Interviewer: The target is a PWI domain-containing protein from Pezizomycotina: MKSTKFPTEFNQKVDMQKVNLQVIKKWIANKISEILGSEDDVVIELCFNLIDGPRHPDIKSLQIQLTGFLDKDTGPFCKELWKLLLSAQSNPQGVPKELLEAKKLELMQEKVGIPS

The starting nanobody, numbered sequentially along its chain, is: EVQLVESGGGLVQPGGSLTLSCAASGSISSFLIMAWYRQAPGKKRELVAGIVSGGFTVYMDSVKGRFTISRDNAKNSVYLQMNSLRAEDTAVYYCAARRRSRGGEYYWGQGTLVTVSS

Predicted starting complex, target first:
Amino acid sequence: MKSTKFPTEFNQKVDMQKVNLQVIKKWIANKISEILGSEDDVVIELCFNLIDGPRHPDIKSLQIQLTGFLDKDTGPFCKELWKLLLSAQSNPQGVPKELLEAKKLELMQEKVGIPS
Amino acid sequence: EVQLVESGGGLVQPGGSLTLSCAASGSISSFLIMAWYRQAPGKKRELVAGIVSGGFTVYMDSVKGRFTISRDNAKNSVYLQMNSLRAEDTAVYYCAARRRSRGGEYYWGQGTLVTVSS
Repeated sequence: MKSTKFPTEFNQKVDMQKVNLQVIKKWIANKISEILGSEDDVVIELCFNLIDGPRHPDIKSLQIQLTGFLDKDTGPFCKELWKLLLSAQSNPQGVPKELLEAKKLELMQEKVGIPS
Repeated sequence: EVQLVESGGGLVQPGGSLTLSCAASGSISSFLIMAWYRQAPGKKRELVAGIVSGGFTVYMDSVKGRFTISRDNAKNSVYLQMNSLRAEDTAVYYCAARRRSRGGEYYWGQGTLVTVSS
């Protein structure tokens, strides 16, 4: 592996058996579509296959493979993804803390009669 | 400037096989992505299979194990081997391709009809 500088958290392992993949895949699809300005199913599915197959995904390899599609946004995307995965495996439900907070805010907005 | 030409569609019985071919014409050095999409009557167009530079492939779940995408980079061509065909595979199949660099647009073929019927 070329000695490209990666965030130190990329050296921490993620056990995908502790992760709610449905939640993560929804985040991935939305984020990649946001970056690209359109829904590109091939790029989204590529990312899915790279995190869903192995029990302990290789985020450095994933970043390298996605660079041709996300260019300058690849690094920030992979850093956020890994942070979500690390957070998710620390929760009993397998959901990142960051995404639970967004869900809670959405529910509070519905209680005051503001459409979601 | 890029034209994609599909071939190989037709009528086939359930359980049968077809090979779809897609060739790019025009002056193109390489494609980053080549893919097959399909659209059944009354449904939206959906990804069937894709292949990226470097050979990594993706498939929709309902075709995994039955369909195989492959690529001839020298000819800028993509193929879809379809086995164990089912009635729900009936659709117009579209070849799609995208050049390098971010923000690239997809080029689309005109489609080839696959009908799976007894």

All structures and outcomes here are computed, not measured.

The binder's Tyr59, in CDR2, only grazes target Glu45. Is Tyr59Arg expected to increase affinity?

Designer: No change is expected. Arginine just brushes target Glu45 and Asn49, so the position seems peripheral.

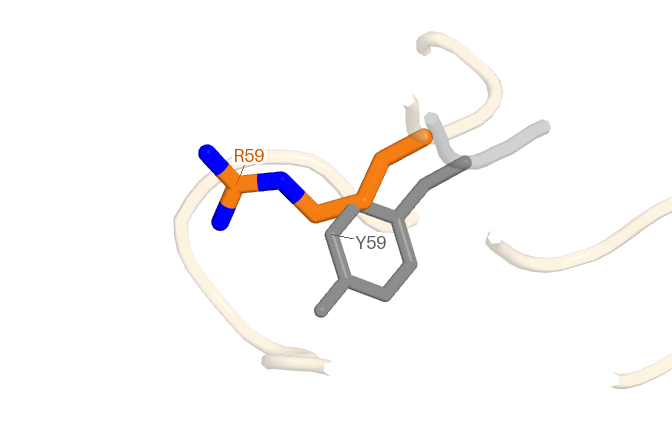
Tyr59Arg, with no target residue near enough to draw; close-ups show the old side chain in gray, the new in orange and target residues in blue. Only one of the repeated predictions is pictured each time, with dashes for its possible hydrogen bonds; the text goes by what most predictions agree on, which may be fewer bonds.

Interviewer: Val58 in CDR2 rests against target Glu45 and Leu46. Does Val58Arg weaken the interaction?

Designer: Yes, a large weakening is predicted. No reliable pose emerges, but a long, charged side chain probably cannot fit where valine sits, even with a glutamate nearby.

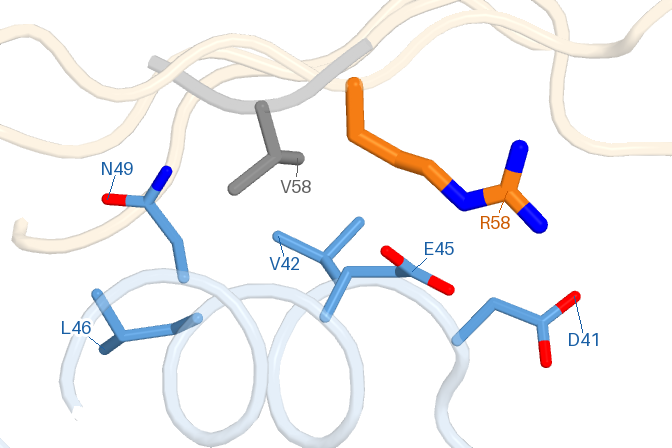
Val58Arg with target Val42, Glu45 and Leu46.

Interviewer: Arg98 in CDR3 forms a salt bridge with target Asp40. What would you anticipate from Arg98His?

Designer: A decline in predicted binding, with the pose left uncertain. Histidine is shorter and mostly neutral, so it presumably cannot keep that bridge.

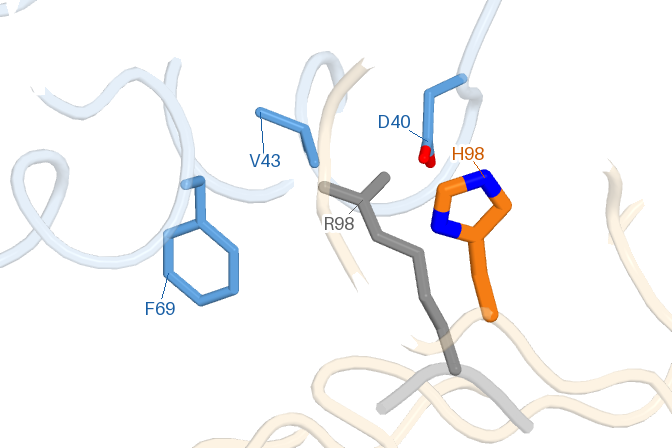
Arg98His with target Asp40, Val43 and Phe69.

Interviewer: Ile33 in CDR1 lies against target Val42 and Phe69. Is Ile33Met likely to gain or lose affinity?

Designer: Likely to lose it. This candidate cannot be placed confidently; perhaps the longer, more flexible methionine fits this hydrophobic patch less neatly.

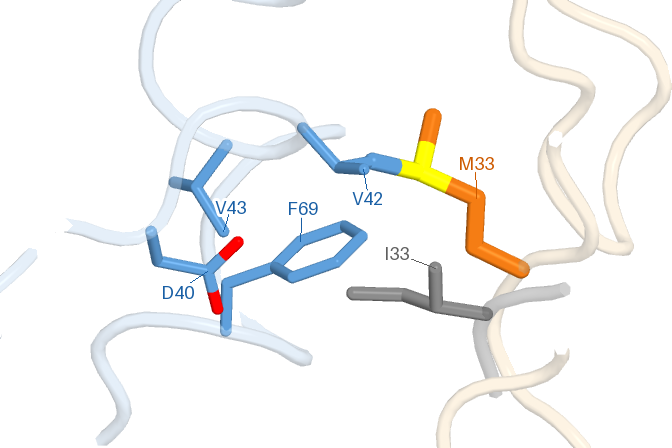
Ile33Met with target Val42 and Phe69.

Interviewer: Val52 in CDR2 also contacts target Phe69. Is Val52Ile expected to increase affinity?

Designer: No, a decrease is expected. There is no dependable pose to inspect, but even one extra carbon may crowd the site.

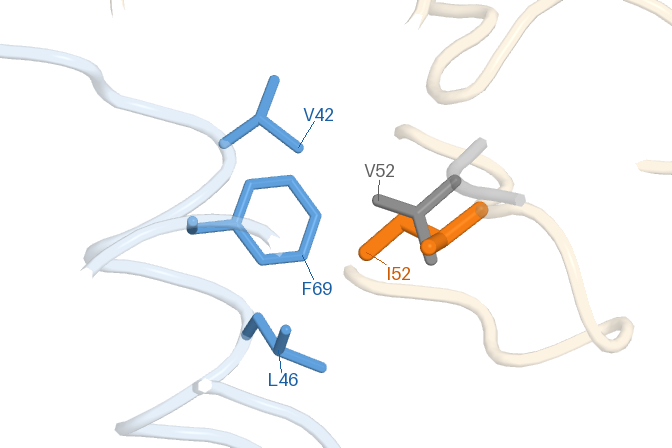
Val52Ile with target Val42, Leu46 and Phe69.

Interviewer: Arg102 in CDR3 makes a salt bridge with target Asp73 but sits near the target's positive Lys72. Does Arg102Gly weaken the interaction?

Designer: No, the modelled interaction is essentially unaffected. Glycine only skims target Leu36 and Asp71. Losing the attraction may be offset by losing the repulsion.

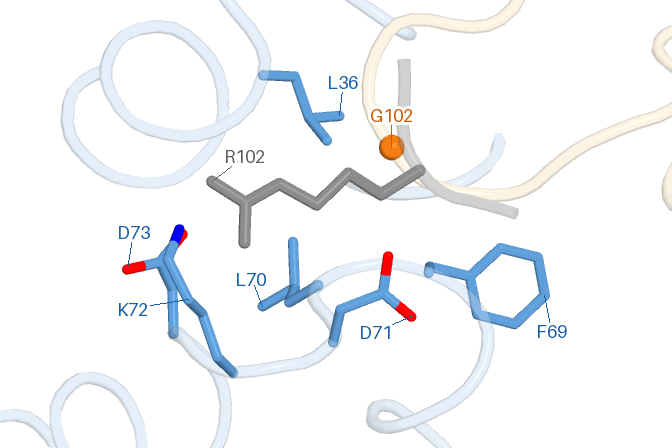
Arg102Gly with target Leu36, Asp71, Lys72 and Asp73.

Interviewer: What about Arg102Asp, reversing the charge beside target Lys72 and Asp73?

Designer: Essentially no change is predicted. Aspartate finds no lasting partner, and binder Phe56 loses contact with target Leu50. Charge at 102 seems to matter little.

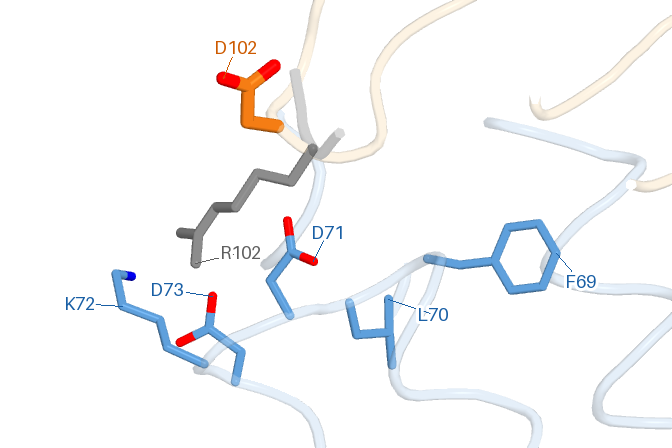
Arg102Asp with target Asp71, Lys72 and Asp73.

Interviewer: Back at binder Val52, against target Phe69, is Val52Phe likely to gain or lose affinity?

Designer: Likely to lose it, and no convincing pose appears. Aromatic rings can stack, but there is probably too little room here.

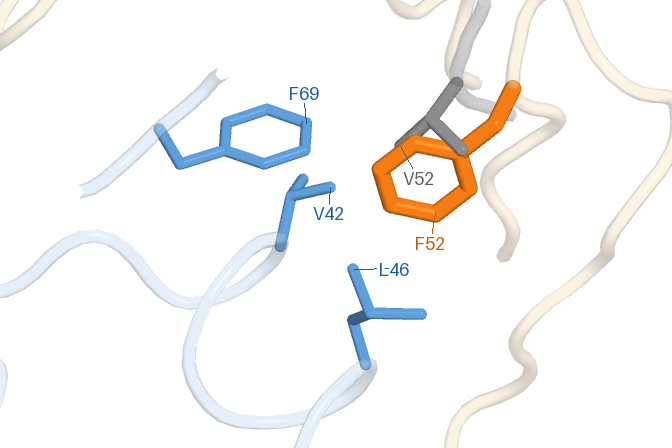
Val52Phe with target Val42, Leu46 and Phe69.

Interviewer: Phe56 in CDR2 lies across target Leu46, Asn49 and Leu50. Is Phe56Tyr expected to increase affinity?

Designer: Yes, an increase is expected, and this candidate becomes the parent. Tyrosine keeps both leucine contacts but not the asparagine, while Ser101 in CDR3 gains a hydrogen bond to the backbone of target Phe69. The new hydroxyl has no evident partner, so the benefit may be indirect.

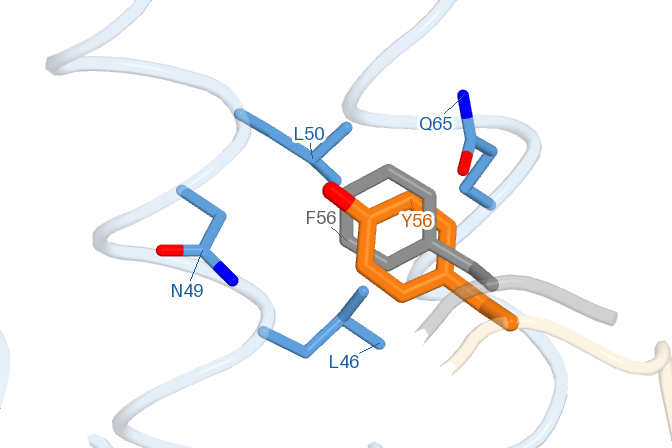
Phe56Tyr with target Leu46, Asn49, Leu50 and Gln65.

Interviewer: In this parent, Val52 still meets target Phe69. Does Val52Met weaken the interaction?

Designer: Yes, it is predicted to. Methionine reaches target Val42 and Leu46 as well as Phe69, but touching more need not mean fitting better. Its bulk may hold the surrounding surfaces apart.

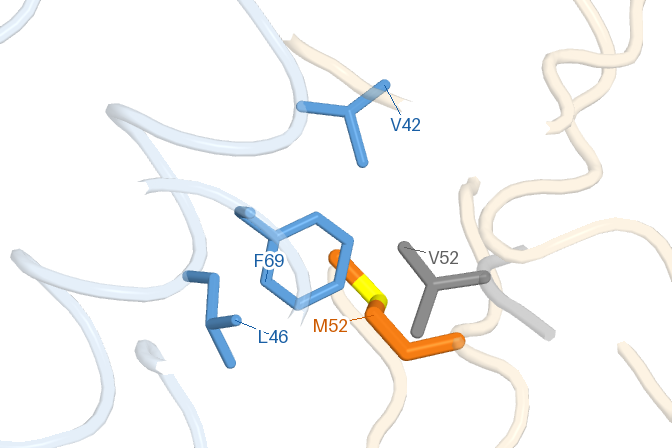
Val52Met with target Val42, Leu46 and Phe69.

Interviewer: What would you anticipate from Val52Gly, which removes that side chain from beside target Phe69?

Designer: An improvement in predicted binding, so it joins Tyr56 in the parent. Glycine only grazes target Gly68 and Phe69, but other contacts rearrange. Binder Leu32 now meets target Gly68, and binder Tyr56 leaves target Leu46. Binder Ser101 trades its packing and hydrogen bond with target Phe69 for contact with Leu70. Removing bulk probably lets the binder settle differently, which fits the declines with all three larger residues.

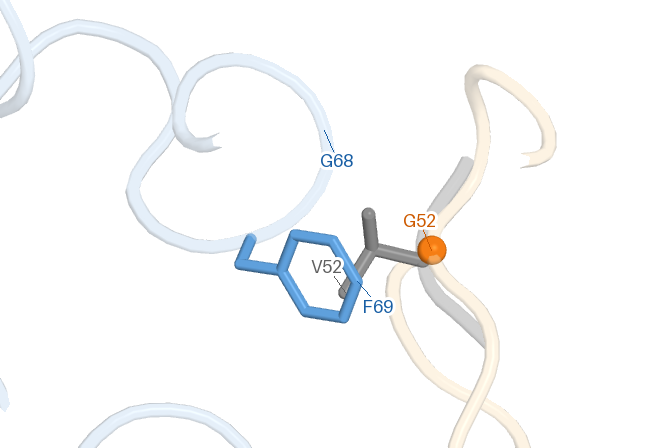
Val52Gly with target Gly68 and Phe69, the old binder overlaid on the new pose.

Interviewer: Binder Arg102 now touches target Ile35 and hydrogen-bonds to its backbone, while still pairing with Asp73. Is Arg102Ser likely to gain or lose affinity?

Designer: Likely neither; affinity probably holds. Serine makes only glancing contact with target Ile35, Leu36, Lys72 and Asp73. Arginine's contacts apparently bring little net benefit, though the parent keeps it.

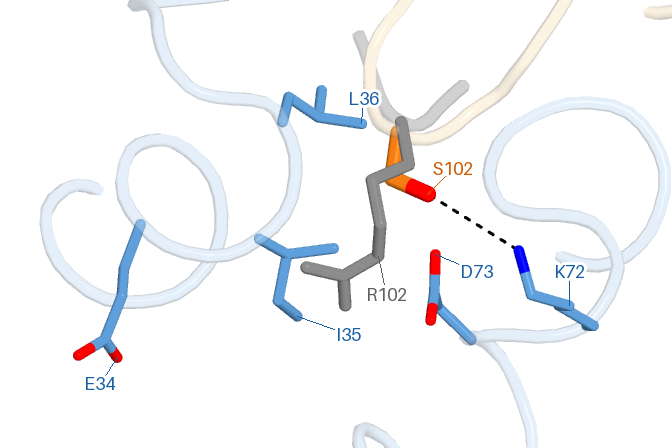
Arg102Ser with target Ile35, Leu36, Lys72 and Asp73.

Interviewer: Binder Tyr56 now leans on target Gln65. Is Tyr56Asn expected to increase affinity?

Designer: No, a decrease is expected. Asparagine hardly reaches target Leu46 and Gln65, and binder Ser101 stops packing against target Leu70. A small polar group probably cannot replace the ring's broad surface.

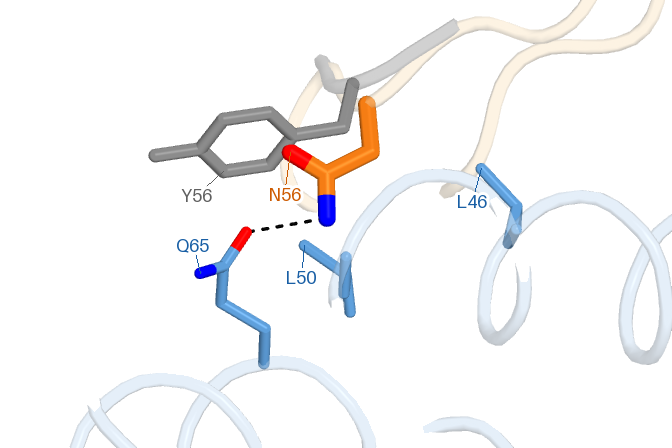
Tyr56Asn with target Leu46, Leu50 and Gln65, the old binder overlaid on the new pose.

Interviewer: Binder Ile33 still sits against target Val42 and Phe69. Does Ile33Val weaken the interaction?

Designer: No, the modelled interaction tightens, and this mutation is carried forward too. Valine keeps both contacts, and binder Arg98 gains a hydrogen bond to the backbone of target Phe69. Taken with the methionine result, this suggests a compact side chain preserves the packing while letting neighbours approach.

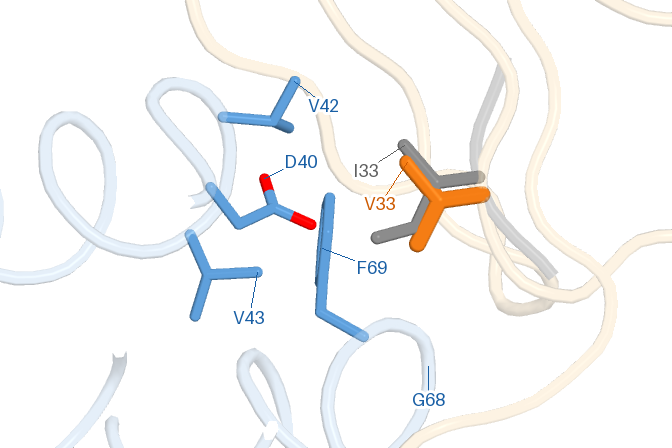
Ile33Val with target Asp40, Val42 and Phe69.

Interviewer: Ile51 in CDR2 has only faint contact with target Phe69. What would you anticipate from Ile51Trp?

Designer: A steep decline in predicted binding. Tryptophan makes no consistent target contact. Binder Leu32 loses target Gly68 and Asp71, and a backbone-to-backbone hydrogen bond between binder Ser53 and target Gly68 disappears. The large ring may distort the binder's own loops.

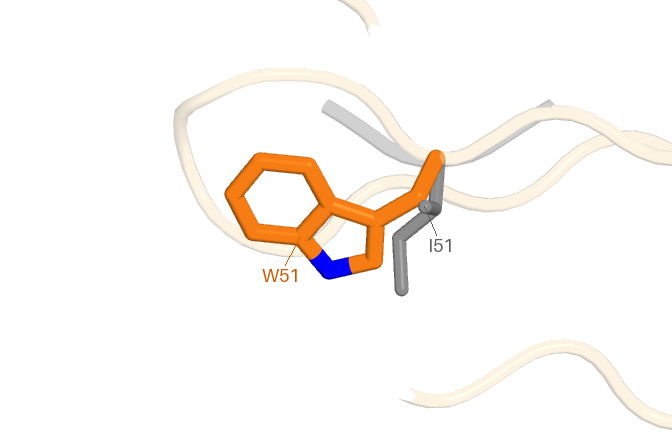
Ile51Trp, the old binder overlaid on the new pose, with no target residue near enough to draw.

Interviewer: With binder Tyr56 against target Gln65, is the reversal Tyr56Phe likely to gain or lose affinity?

Designer: Neither is predicted, so tyrosine stays. Phenylalanine makes the same contact. In this parent the ring seems sufficient, and the hydroxyl's earlier advantage may have depended on the earlier pose.

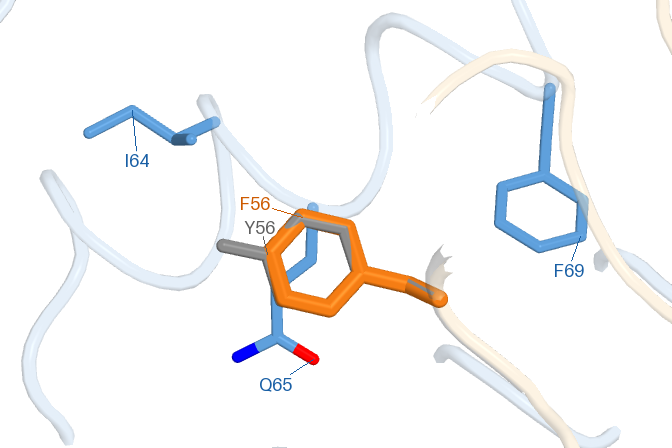
Tyr56Phe with target Ile64, Gln65 and Phe69.

Interviewer: Leu32 in CDR1 nestles against target Gly68, Phe69 and Asp71. Does Leu32Tyr weaken the interaction?

Designer: Yes, the predicted loss is large. Tyrosine merely brushes target Gly68, and the hydrogen bonds from binder Ser53 to target Gly68 and from binder Ser101 to target Asp73 vanish. The bigger, rigid ring probably pushes the binder away from this stretch.

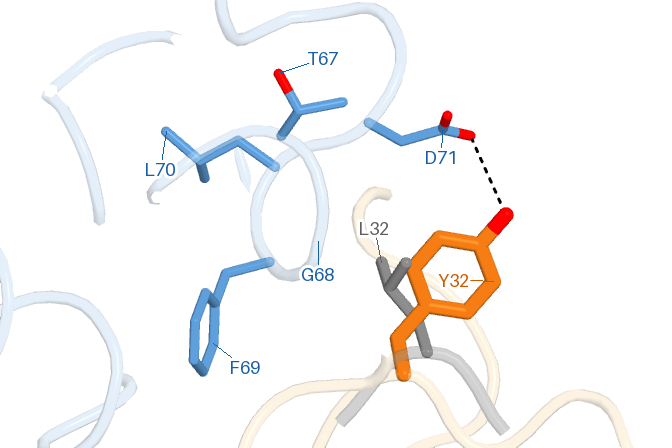
Leu32Tyr with target Gly68, Phe69 and Asp71.

Interviewer: Which candidate is best overall?

Designer: The one combining Phe56Tyr, Val52Gly and Ile33Val. It is predicted to bind far better than the starting nanobody, with moderate confidence in its interface. Its sequence is: EVQLVESGGGLVQPGGSLTLSCAASGSISSFLVMAWYRQAPGKKRELVAGIGSGGYTVYMDSVKGRFTISRDNAKNSVYLQMNSLRAEDTAVYYCAARRRSRGGEYYWGQGTLVTVSS

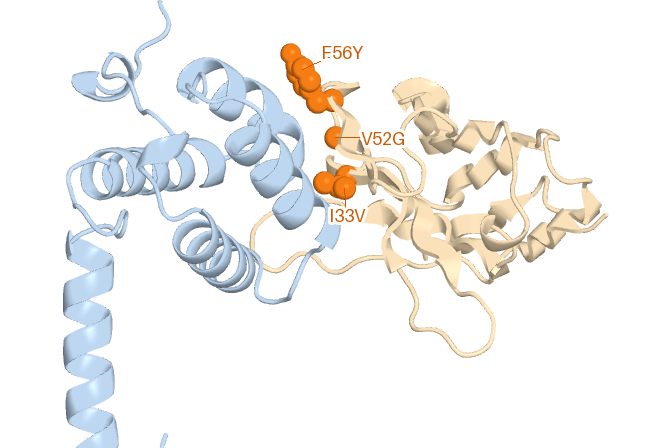
The final complex, with the target pale blue, the binder pale orange and side chains that differ from the start as orange spheres.

Interviewer: So what does this target want from a binder?

Designer: The predictions favor a close fit around target Gly68 and Phe69. On the binder, that means leucine at 32, compact valine at 33 and glycine at 52, with Ser53 bonding backbone to backbone. They also favor an aromatic ring at 56 against target Gln65, valine at 58 against target Glu45 and Leu46, and arginine at 98 to pair with target Asp40.

Binder Tyr106 also hydrogen-bonds to that aspartate, and binder Ser101 to target Leu70 and Asp73. In the framework, Leu47 covers target Asp41 and Val42, and Met60 meets target Glu45. No mutation tests those four positions. Binder positions 59 and 102 look tolerant, despite the salt bridge at 102.

The predictions disfavor losing the arginine at 98 or the ring at 56 and, above all, adding bulk at 32, 33, 51, 52 or 58. Around target Phe69, they favor making room over adding surface.